This tutorial follows an antibody Fv, a VH and a VL domain, as substitutions are tried on its contact with a STAS domain-containing protein from Bacillaceae. Every structure and every binding effect here is calculated, and none has been measured in a laboratory.

Target sequence: MGKLYDITLQDEKDTVYVKVSGFIKEEDAKVYLSEFQTMVNTINPSSYKLIVDAREQEPVEKKVMGDIIAVLNLYLRAKFKKLVIVNPNSEILKKQVENCVKEVNFKGTFVGSLEEAYNL

Starting design, VH then VL: VH: EVQLLESGGGLVQPGGSLRLSCAASGFTGSLATSAWVRQAPGKGLEWVSRIIQFTKLTHYADSVKGRFTISRDNSKNTLYLQMNSLRAEDTAVYYCAGNPPEPPDIFILGYYLYLPHWGQGTLVTVSS VL: DIQMTQSPSSLSASVGDRVTITCRASQSIGDNLAWYQQKPGKAPKLLIYKASILQTGVPSRFSGSGSGTEFSLTISGLQPDDFATYYCQQVRTKRWTFGQGTKVEIK

A model of the two together, with the target as the first chain:
């Protein structure tokens, strides 16, 4: 697998599923923002749950933290029916995300498993 | 300048088939959303089908589902509508419409749900 | 499917008039509404999307308003170029639907 993220529209489940894996660099984050914005603007996200599966995502460099903030803000602005993040397994990334969450005042729900995300 | 150009219309007998094409140009990449909209003589607009580039999802009006198939060839930047089992009520001008992938200057939720670019239409007549 | 009902079906107006066309959805569509202009023998032209946002190149005398189930298109200071048929379209659901059209004719 060479792909650091994958955006899947599960239309039959009214769910947008994003999987993020590995070490996201600044250029990867910018491409992701563009692709996610394009995808989300082809639907009415108020009818969809967003699940962001970060379990396999690794820590990011400090310069990427601003891009994480931009991504969290995009998730909020899209006004999904439900906004769910499956926590990273990496404790370092988990702390990085917590700091970004505080700065953005992010209101998404964090869960420990993919099964829990789908059941919300 | 974005341009959409339909072709493939003509006279066909009931039960026949026809394939419409829509060549897209004037932008980088593929249309984010593409659609067919038809207009019977003297009548209003009727949405027929759409395809969403990112997801490859297709949707159809009930009146054509099972008979029509929308598709794209991205290497040619061309949209198709395969029309089978044609009926007299399918007689219409068929418009190709779409939204290029370039985002607007400001964030607009649902931007690609709208159809800013249209072709001039191609006439399909289904008559014995 | 969501039905879109326009009113009136036709109207006559003079250059300079203020014209308002309404569109009613059979269930709430939020702001997921577009307005199109069509002249005889021509393709539709997008005027307004997301209920109230003016498409690039469209004159500012056109404006849209409304949300939920009731929407209006207003032309302030009607011009000769504005005599056409106008359609609303919902884009809320996966199966898009148009209103039946409103013909604006010169008086």
């Amino acid at each position: 697998m060479g792909k650091l993220y994958d955006i899947t529209l599960q239309d039959e489940k009214d769910t947008v599923y994003v999987k993020v894996s590995g070490f996201i660099k600044e250029e990867d984050a910018k491409v992701y923002l563009s692709e996610f914005q394009t995808m989300v603007n082809t639907i009415n996200p108020s009818s969809y749950k967003l699940i962001v599966d970060a379990r396999e995502q690794e820590p990011v460099e400090k310069k990427v933290m601003g891009d994480i903030i931009a991504v969290l803000n995009l998730y909020l602005r899209a006004k999904f029916k439900k906004l769910v993040i499956v926590n990273p397994n990496s404790e370092i990334l988990k702390k990085q995300v917590e700091n970004c969450v505080k700065e953005v005042n992010f209101k998404g729900t964090f869960v420990g498993s993919l099964e829990e995300a789908y059941n919300l | 300048e974005v341009q959409l150009l339909e072709s493939g219309g003509g006279l066909v007998q009931p039960g026949g088939s026809l394939r419409l094409s829509c060549a897209a140009s004037g932008f980088t990449g593929s249309l984010a959303t593409s659609a067919w909209v038809r207009q019977a003589p003297g009548k209003g607009l009727e949405w027929v089908s759409r395809i969403i580039q990112f997801t490859k999802l297709t949707h159809y009006a009930d009146s054509v589902k099972g008979r029509f198939t929308i598709s794209r060839d991205n290497s040619k930047n061309t949209l198709y509508l395969q029309m089978n089992s044609l009926r007299a009520e399918d007689t219409a001008v068929y418009y190709c419409a779409g939204n290029p992938p370039e985002p607007p200057d400001i964030f607009i939720l649902g931007y690609y749900l709208y159809l800013p670019h249209w072709g001039q239409g191609t006439l399909v007549t289904v008559s014995s | 499917d969501i039905q879109m009902t326009q009113s009136p079906s036709s109207l006559s107006a003079s250059v300079g008039d203020r014209v308002t066309i309404t569109c009613r959805a059979s269930q709430s569509i939020g702001d997921n509404l577009a307005w199109y202009q069509q002249k005889p023998g021509k393709a539709p032209k997008l005027l307004i999307y997301k209920a109230s946002i003016l498409q690039t190149g469209v004159p500012s005398r056109f404006s849209g308003s409304g949300s939920g189930t009731e929407f209006s298109l207003t032309i302030s200071g009607l011009q000769p170029d504005d005599f056409a048929t106008y359609y609303c379209q919902q884009v809320r659901t996966k199966r898009w639907t148009f209103g039946q059209g409103t013909k604006v004719e010169i008086k």

Numbering runs sequentially along each chain. Binder residues carry HC or LC; a residue named without a chain belongs to the target.

How does the starting design sit? In the model, CDR-H3 covers the middle of the site. HC F107 lies over Q37, L74 and R77, HC L109 meets P45 and A78, and HC Y112 and HC L113 cover T38 and the N41 to N44 stretch. The backbones of HC G110 and HC Y112 hydrogen-bond to N41. CDR-H2 adds HC I52 on T42, HC F54 on I7 and M39, and HC T55 and HC L57 around L9 and D11. The light chain contributes hydrogen bonds from LC N32 and LC R92 and a salt bridge from LC K94 to D11. This design is the first template.

### HC Y112D with LC R92F

What happens if an acid replaces a tyrosine in CDR-H3 while a phenylalanine replaces an arginine in CDR-L3? HC Y112 covers T38, N41 and T42; LC R92 hydrogen-bonds to N44 through its backbone and to S46.

The pair is predicted to be strongly damaging, so the template stays. HC D112 keeps its backbone bond to N41 but loses T38, and LC F92 swaps the S46 bond for contact with N44 and S47. HC F107 also loses L74, and HC G110 its bond to N41. A likely factor is that a small charged side chain cannot replace the tyrosine's aromatic surface.

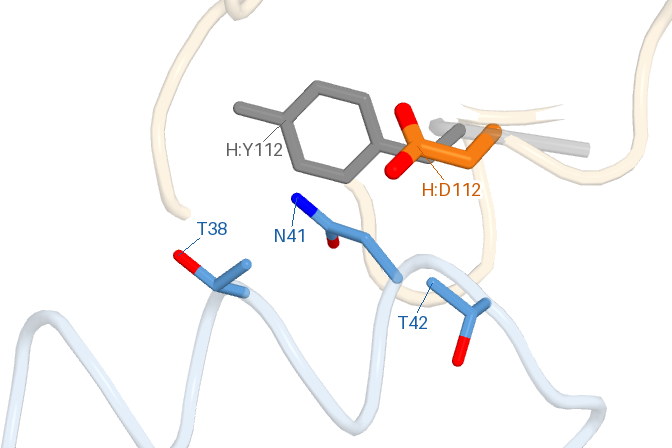
Close-up of HC Y112D near T38, N41 and T42, with the old side chain gray, the new one orange and the target's residues blue. These views use one predicted model apiece and draw its polar contacts as dashes; only those that persist from model to model count as bonds in the text.

### HC Y111I/Y112F

Now keep the ring at 112 but drop its hydroxyl, and make the neighbor aliphatic. Does the loop still work? HC Y111 only grazes N41, while HC Y112 has the contacts described above.

This variant is computed to be unfavorable, and the template is kept. HC I111 gains contact and a backbone hydrogen bond at N41; HC F112 holds N41 and T42 but lets go of T38. Losing two polar hydroxyls may matter beside these polar residues, though the contacts alone do not settle it.

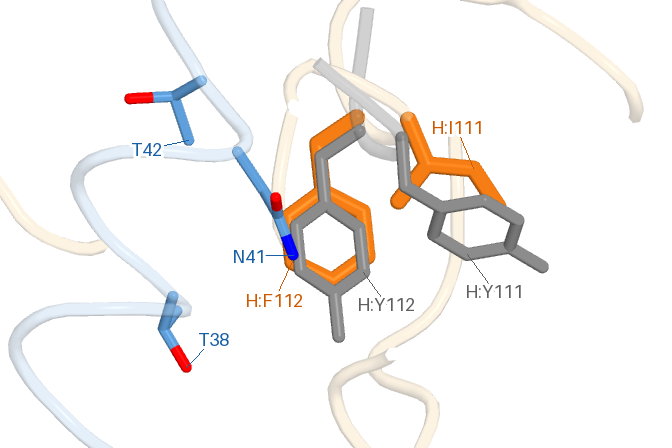
Close-up of HC Y111I and HC Y112F near T38, N41 and T42.

### HC L109Y/G110Y/Y112T

What if bulk moves along the loop, with tyrosines at 109 and 110 and a small threonine at 112? HC L109 touches P45 and A78, HC G110 offers only its backbone to N41, and HC Y112 spans T38, N41 and T42.

Expect a strongly damaging effect, according to the prediction; the template is unchanged. The model no longer places the binder reliably, so new contacts cannot be read. One plausible cause is the large side chain introduced where glycine has none, but the three substitutions are not separated.

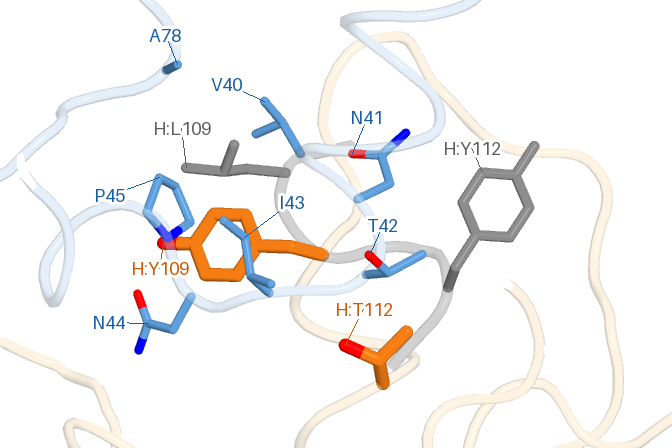
Close-up of HC L109Y and HC Y112T near V40, N41, T42, I43, N44, P45 and A78.

### HC G110H with LC R92Q

Could histidine at 110 and a neutral glutamine at LC 92 do the same jobs? The residues they replace supply backbone bonds to N41 and N44, and the arginine also bonds to S46.

The combination is predicted to be heavily damaging, and the template stands. Again the placement is too uncertain to describe contacts. Added bulk at HC 110 is a reasonable suspect, while the share due to LC R92Q remains unknown.

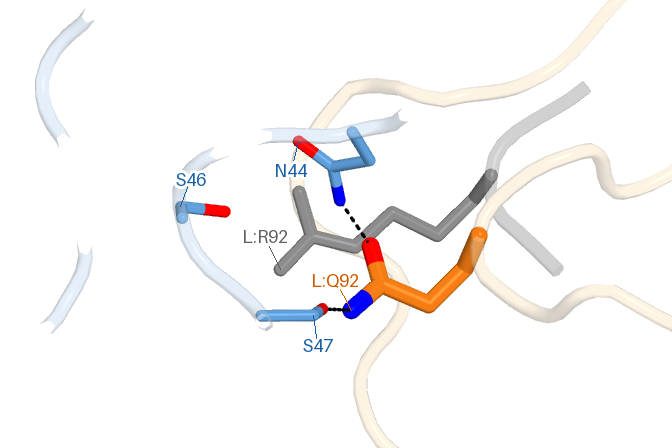
Close-up of LC R92Q near N44, S46 and S47.

### HC I52W/L113F

Would larger aromatic groups fill the surface around T42 better? HC I52 sits on T42, and HC L113 reaches T42, I43 and N44.

Computation finds this pair strongly unfavorable, so neither substitution is kept. No dependable arrangement emerges. Both new side chains are larger than the aliphatic ones they replace, so crowding is a fair inference, with no way to tell which matters more.

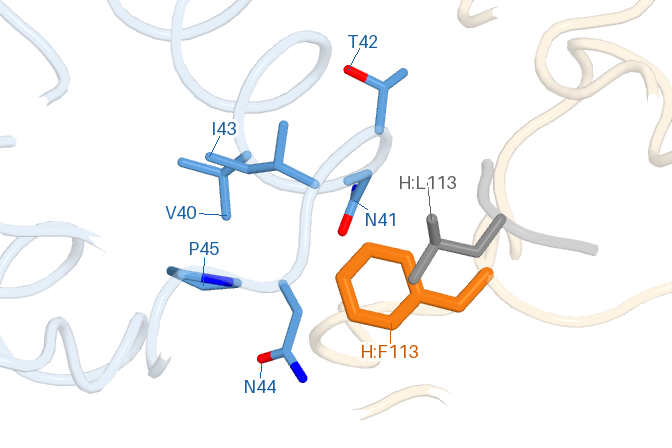
Close-up of HC L113F near V40, N41, T42, I43, N44 and P45.

### HC L57V with LC R92Y

What does trimming a leucine do, when tyrosine also replaces the arginine at LC 92? HC L57 touches L9 and D11; LC R92 bonds to N44 and S46.

The variant is predicted to be advantageous, and both substitutions enter the template. HC V57 keeps L9 and D11. LC Y92 retains the backbone bond to N44 and lays its side chain there, while the S46 bond and the LC N32 bond to N44 disappear. Aromatic contact may repay some lost polar contact, but the pair cannot be credited separately.

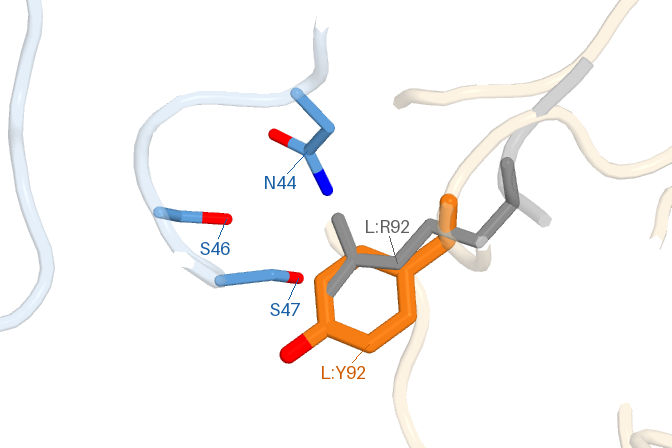
Close-up of LC R92Y near N44, S46 and S47.

### HC I52L/V57R

D11 is acidic, so might an arginine at HC 57 suit it, alongside a leucine at HC 52? HC V57 touches L9 and D11, and HC I52 touches T42.

The model calls this strongly damaging, leaving the template as it was. It gives no trustworthy position for either new side chain. A long, charged arginine is a poor match for the greasy L9, which may outweigh any attraction to D11.

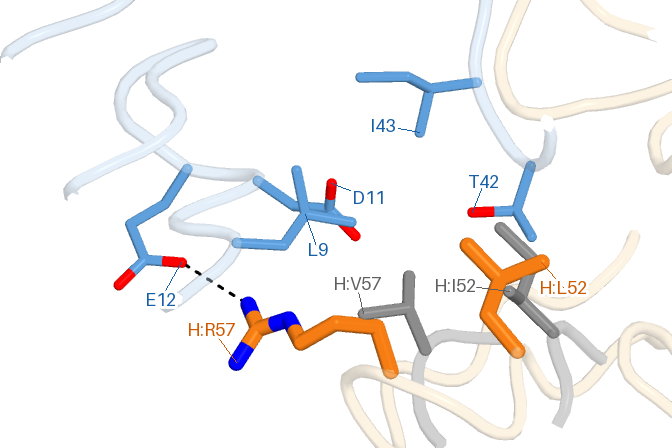
Close-up of HC I52L and HC V57R near L9, D11, E12, T42 and I43.

### HC T33V with LC N32L

What if two polar residues at the edges become aliphatic? In the current template, HC T33 makes only slight contact with T42, and LC N32 only slight contact with N44.

This pair is computed to be favorable, and both join the template. HC V33 now settles on T42 and LC L32 on N44; HC Y111 gains N41, while the LC Y92 side chain leaves N44. Extra nonpolar surface at the two edges is the likely benefit.

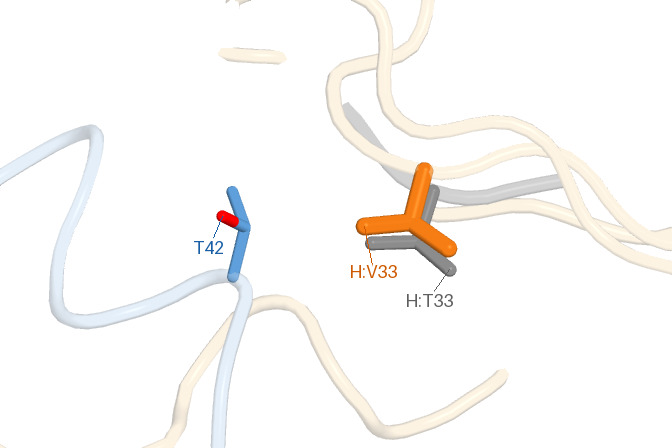
Close-up of HC T33V near T42.

### HC G110R/Y111P

How does the tip of CDR-H3 respond to an arginine and a rigid proline? HC G110 holds N41 by a backbone hydrogen bond, and HC Y111 lies against the same residue.

Together they are predicted to be damaging, so the template remains. HC P111 still meets N41, but HC R110 makes only marginal contact there and the backbone bond is gone. HC F54 also loses I7, and HC L109 loses P45 and A78. Arginine's bulk may be displacing the loop, although the proline could share the blame.

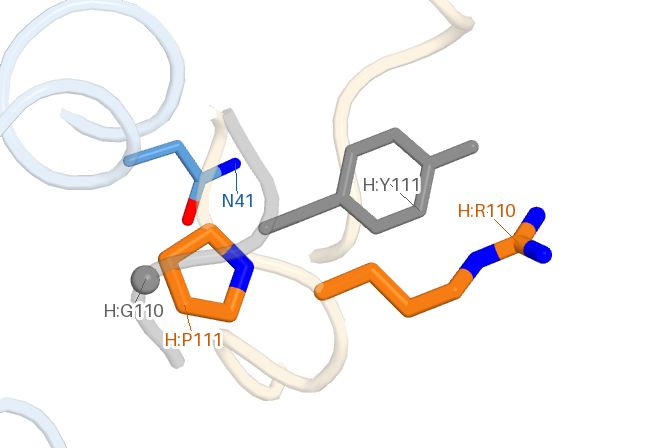
Close-up of HC G110R and HC Y111P near N41, with the old binder laid onto the new pose.

### HC L109Y/G110V/L113E

Suppose 109 becomes aromatic, 110 gains a branched side chain and 113 turns acidic. HC L109 covers P45 and A78, HC G110 bonds to N41, and HC L113 covers T42 and I43.

The predicted effect is strongly unfavorable, and nothing is carried forward. The binder's placement is no longer reliable. A negative charge in place of a greasy leucine beside I43 is one probable cost among three changes.

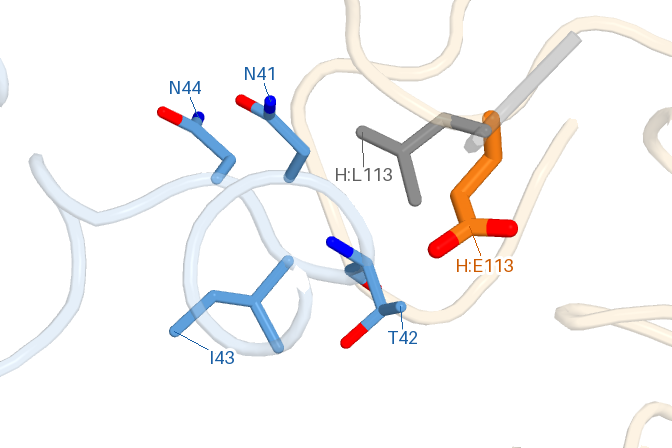
Close-up of HC L113E near N41, T42, I43 and N44, with the variant laid onto the earlier design's pose.

### HC F107Y with LC K94Q

Does it matter if a phenylalanine gains a hydroxyl and a lysine loses its charge? HC F107 covers Q37, L74 and R77. The LC K94 side chain pairs with D11 and D14 and hydrogen-bonds to the D11 backbone.

By computation this is strongly damaging, and the template stays put. HC Y107 holds no lasting contact, and LC Q94 bonds to Y48 instead. Neutral glutamine cannot form the salt bridges, which probably explains part of the loss.

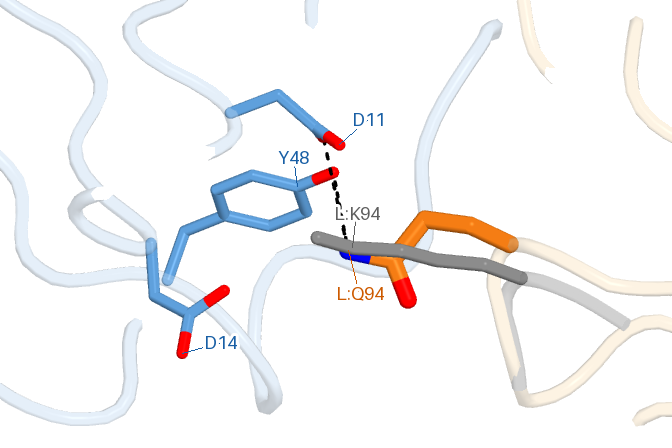
Close-up of LC K94Q near D11, D14 and Y48.

### HC L109E/G110D with LC Y92K

What if three charges arrive at once? HC L109 meets P45 and A78, while HC G110 and LC Y92 give backbone bonds to N41 and N44.

The variant is predicted to be severely damaging, so the template is retained. No contacts can be assigned with confidence. Glutamate is poorly suited to the nonpolar P45 and A78, a likely contributor, though the individual effects are not isolated.

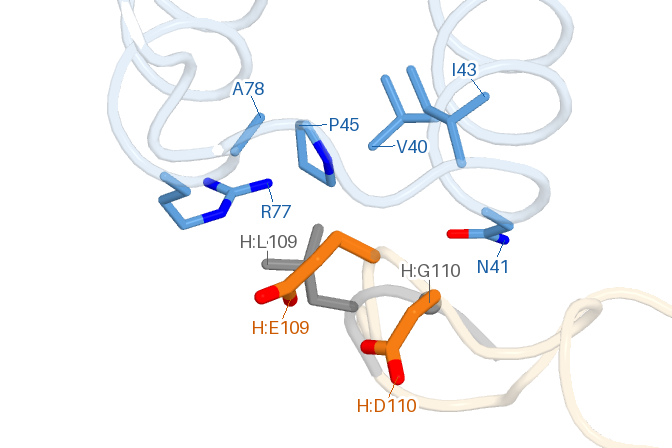
Close-up of HC L109E and HC G110D near V40, N41, I43, P45, R77 and A78.

### HC F107L/G110N/L113Y

Can CDR-H3 exchange its shapes, with leucine at 107, asparagine at 110 and tyrosine at 113? The template uses HC F107 on Q37, L74 and R77, HC G110 on N41, and HC L113 on T42 and I43.

A strongly unfavorable effect is computed, and the template does not change. The new loop cannot be placed dependably. Added size at 110 and 113 is a plausible reason, with the role of HC F107L unresolved.

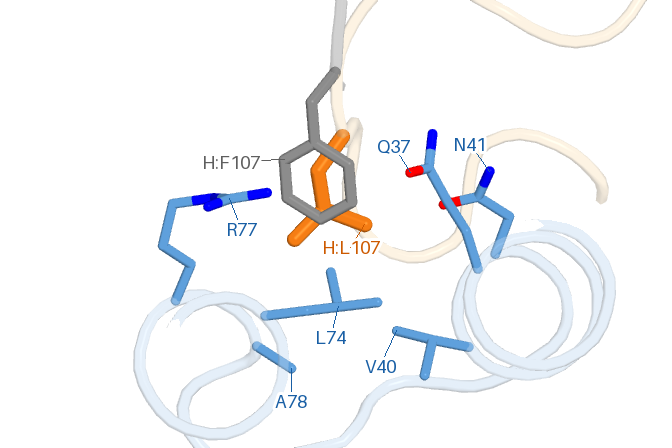
Close-up of HC F107L near Q37, V40, N41, L74, R77 and A78.

### HC V33A/F54P

How much do these two heavy-chain contacts count? HC V33 rests on T42, and HC F54 spreads over I7, E35 and M39.

The pair is predicted to be tolerated, with essentially no change, and the template is kept. Neither new residue has a steady target contact. The side chain of HC R50 gains a hydrogen bond to the T42 backbone, which may offset the lost surface.

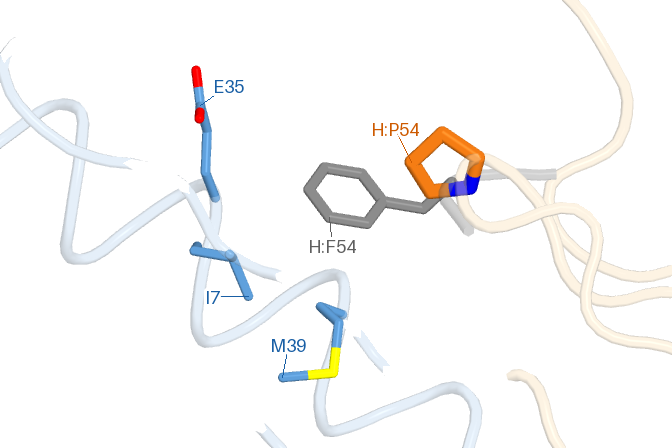
Close-up of HC F54P near I7, E35 and M39.

### HC F107L with LC Y92T

What if both aromatic residues give way to smaller side chains? HC F107 covers Q37, L74 and R77, and LC Y92 bonds to N44 through its backbone.

This combination is computed to be unfavorable, so the template holds. Yet HC L107 reaches the same three residues, and LC T92 keeps the backbone bond. Only the HC L109 contact with P45 drops out. Lost aromatic surface may contribute, but the contacts explain little here.

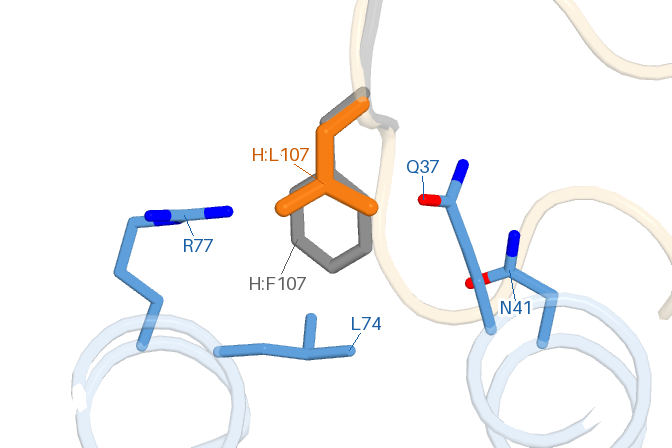
Close-up of HC F107L near Q37, N41, L74 and R77.

### HC I108Y/L113Y

Do two tyrosines help CDR-H3 grip? HC I108 has only a faint contact with N41, and HC L113 covers T42 and I43.

The prediction is strongly damaging, and the template remains. HC Y108 touches N41 no better, and HC Y113 keeps I43 but loses T42. Elsewhere HC F54 loses I7, HC F107 loses L74 and HC Y112 loses T38. The larger side chain at 113 may be disturbing the fit, though HC I108Y is not ruled out.

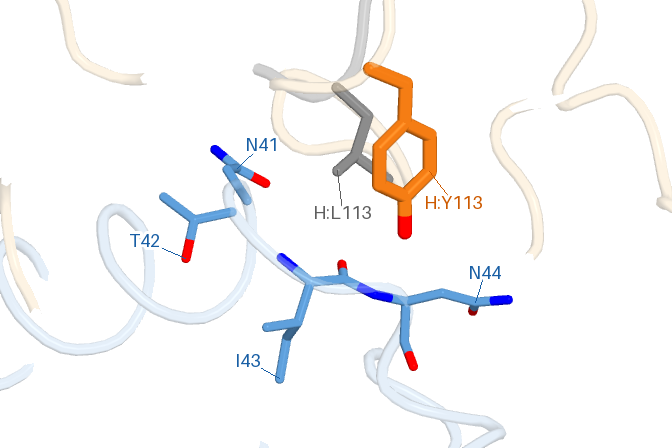
Close-up of HC L113Y near N41, T42, I43 and N44.

### HC L31P/T55S/D105M

What can come of changes mostly away from the contact surface? HC L31 and HC D105 have no steady target contact, while HC T55 touches L9.

The variant is predicted to be advantageous, and all three substitutions enter the template. HC S55 still touches L9; HC P31 and HC M105 remain without steady contacts. The contacts do not explain the gain, and no single substitution can claim it.

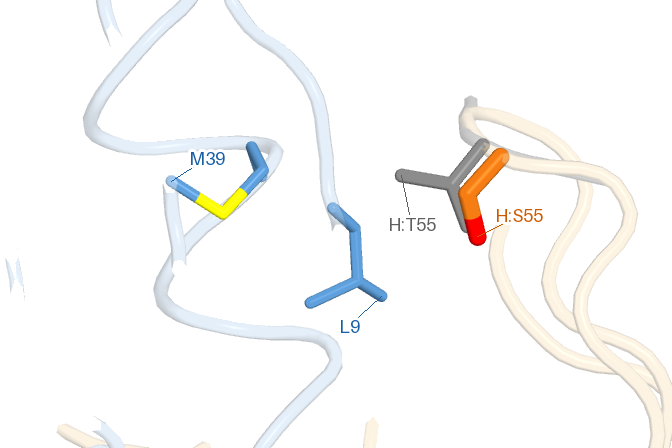
Close-up of HC T55S near L9 and M39.

### The overall best and what this target wants

The last template is the overall best, computed to be far more favorable than the starting design. It carries HC L31P/T33V/T55S/L57V/D105M and LC N32L/R92Y.

Final design, VH then VL: VH: EVQLLESGGGLVQPGGSLRLSCAASGFTGSPAVSAWVRQAPGKGLEWVSRIIQFSKVTHYADSVKGRFTISRDNSKNTLYLQMNSLRAEDTAVYYCAGNPPEPPMIFILGYYLYLPHWGQGTLVTVSS VL: DIQMTQSPSSLSASVGDRVTITCRASQSIGDLLAWYQQKPGKAPKLLIYKASILQTGVPSRFSGSGSGTEFSLTISGLQPDDFATYYCQQVYTKRWTFGQGTKVEIK

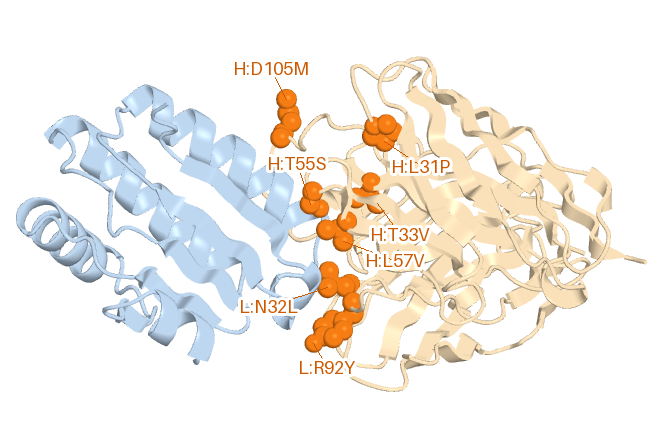
The whole final complex, with the target pale blue, the binder pale orange and the side chains that differ from the start as orange spheres.

The predictions favor a CDR-H3 that keeps phenylalanine at HC 107 over Q37 and L74, leucine at HC 109 against P45 and A78, glycine at HC 110 beside N41, tyrosine at HC 112 across T38, N41 and T42, and leucine at HC 113 on T42 and I43. Every replacement tried at these positions belongs to an unfavorable variant, but always in company, so the case for each is suggestive rather than proven.

Around this core, the predictions favor compact aliphatic side chains: isoleucine at HC 52, valine at HC 33 and HC 57, and leucine at LC 32. HC 54 looks more forgiving, since proline there is tolerated alongside HC V33A. On the light chain, a lysine at LC 94 suits the acidic D11 and D14, and tyrosine at LC 92 accompanies a predicted gain while its backbone holds N44.

What is best avoided? The predictions advise against side chains at HC 110, charge or extra bulk at HC 113, acids at HC 109 or HC 112, arginine at HC 57, and loss of the positive charge at LC 94. Each warning rests on combined substitutions, so testing them singly would be the natural next step.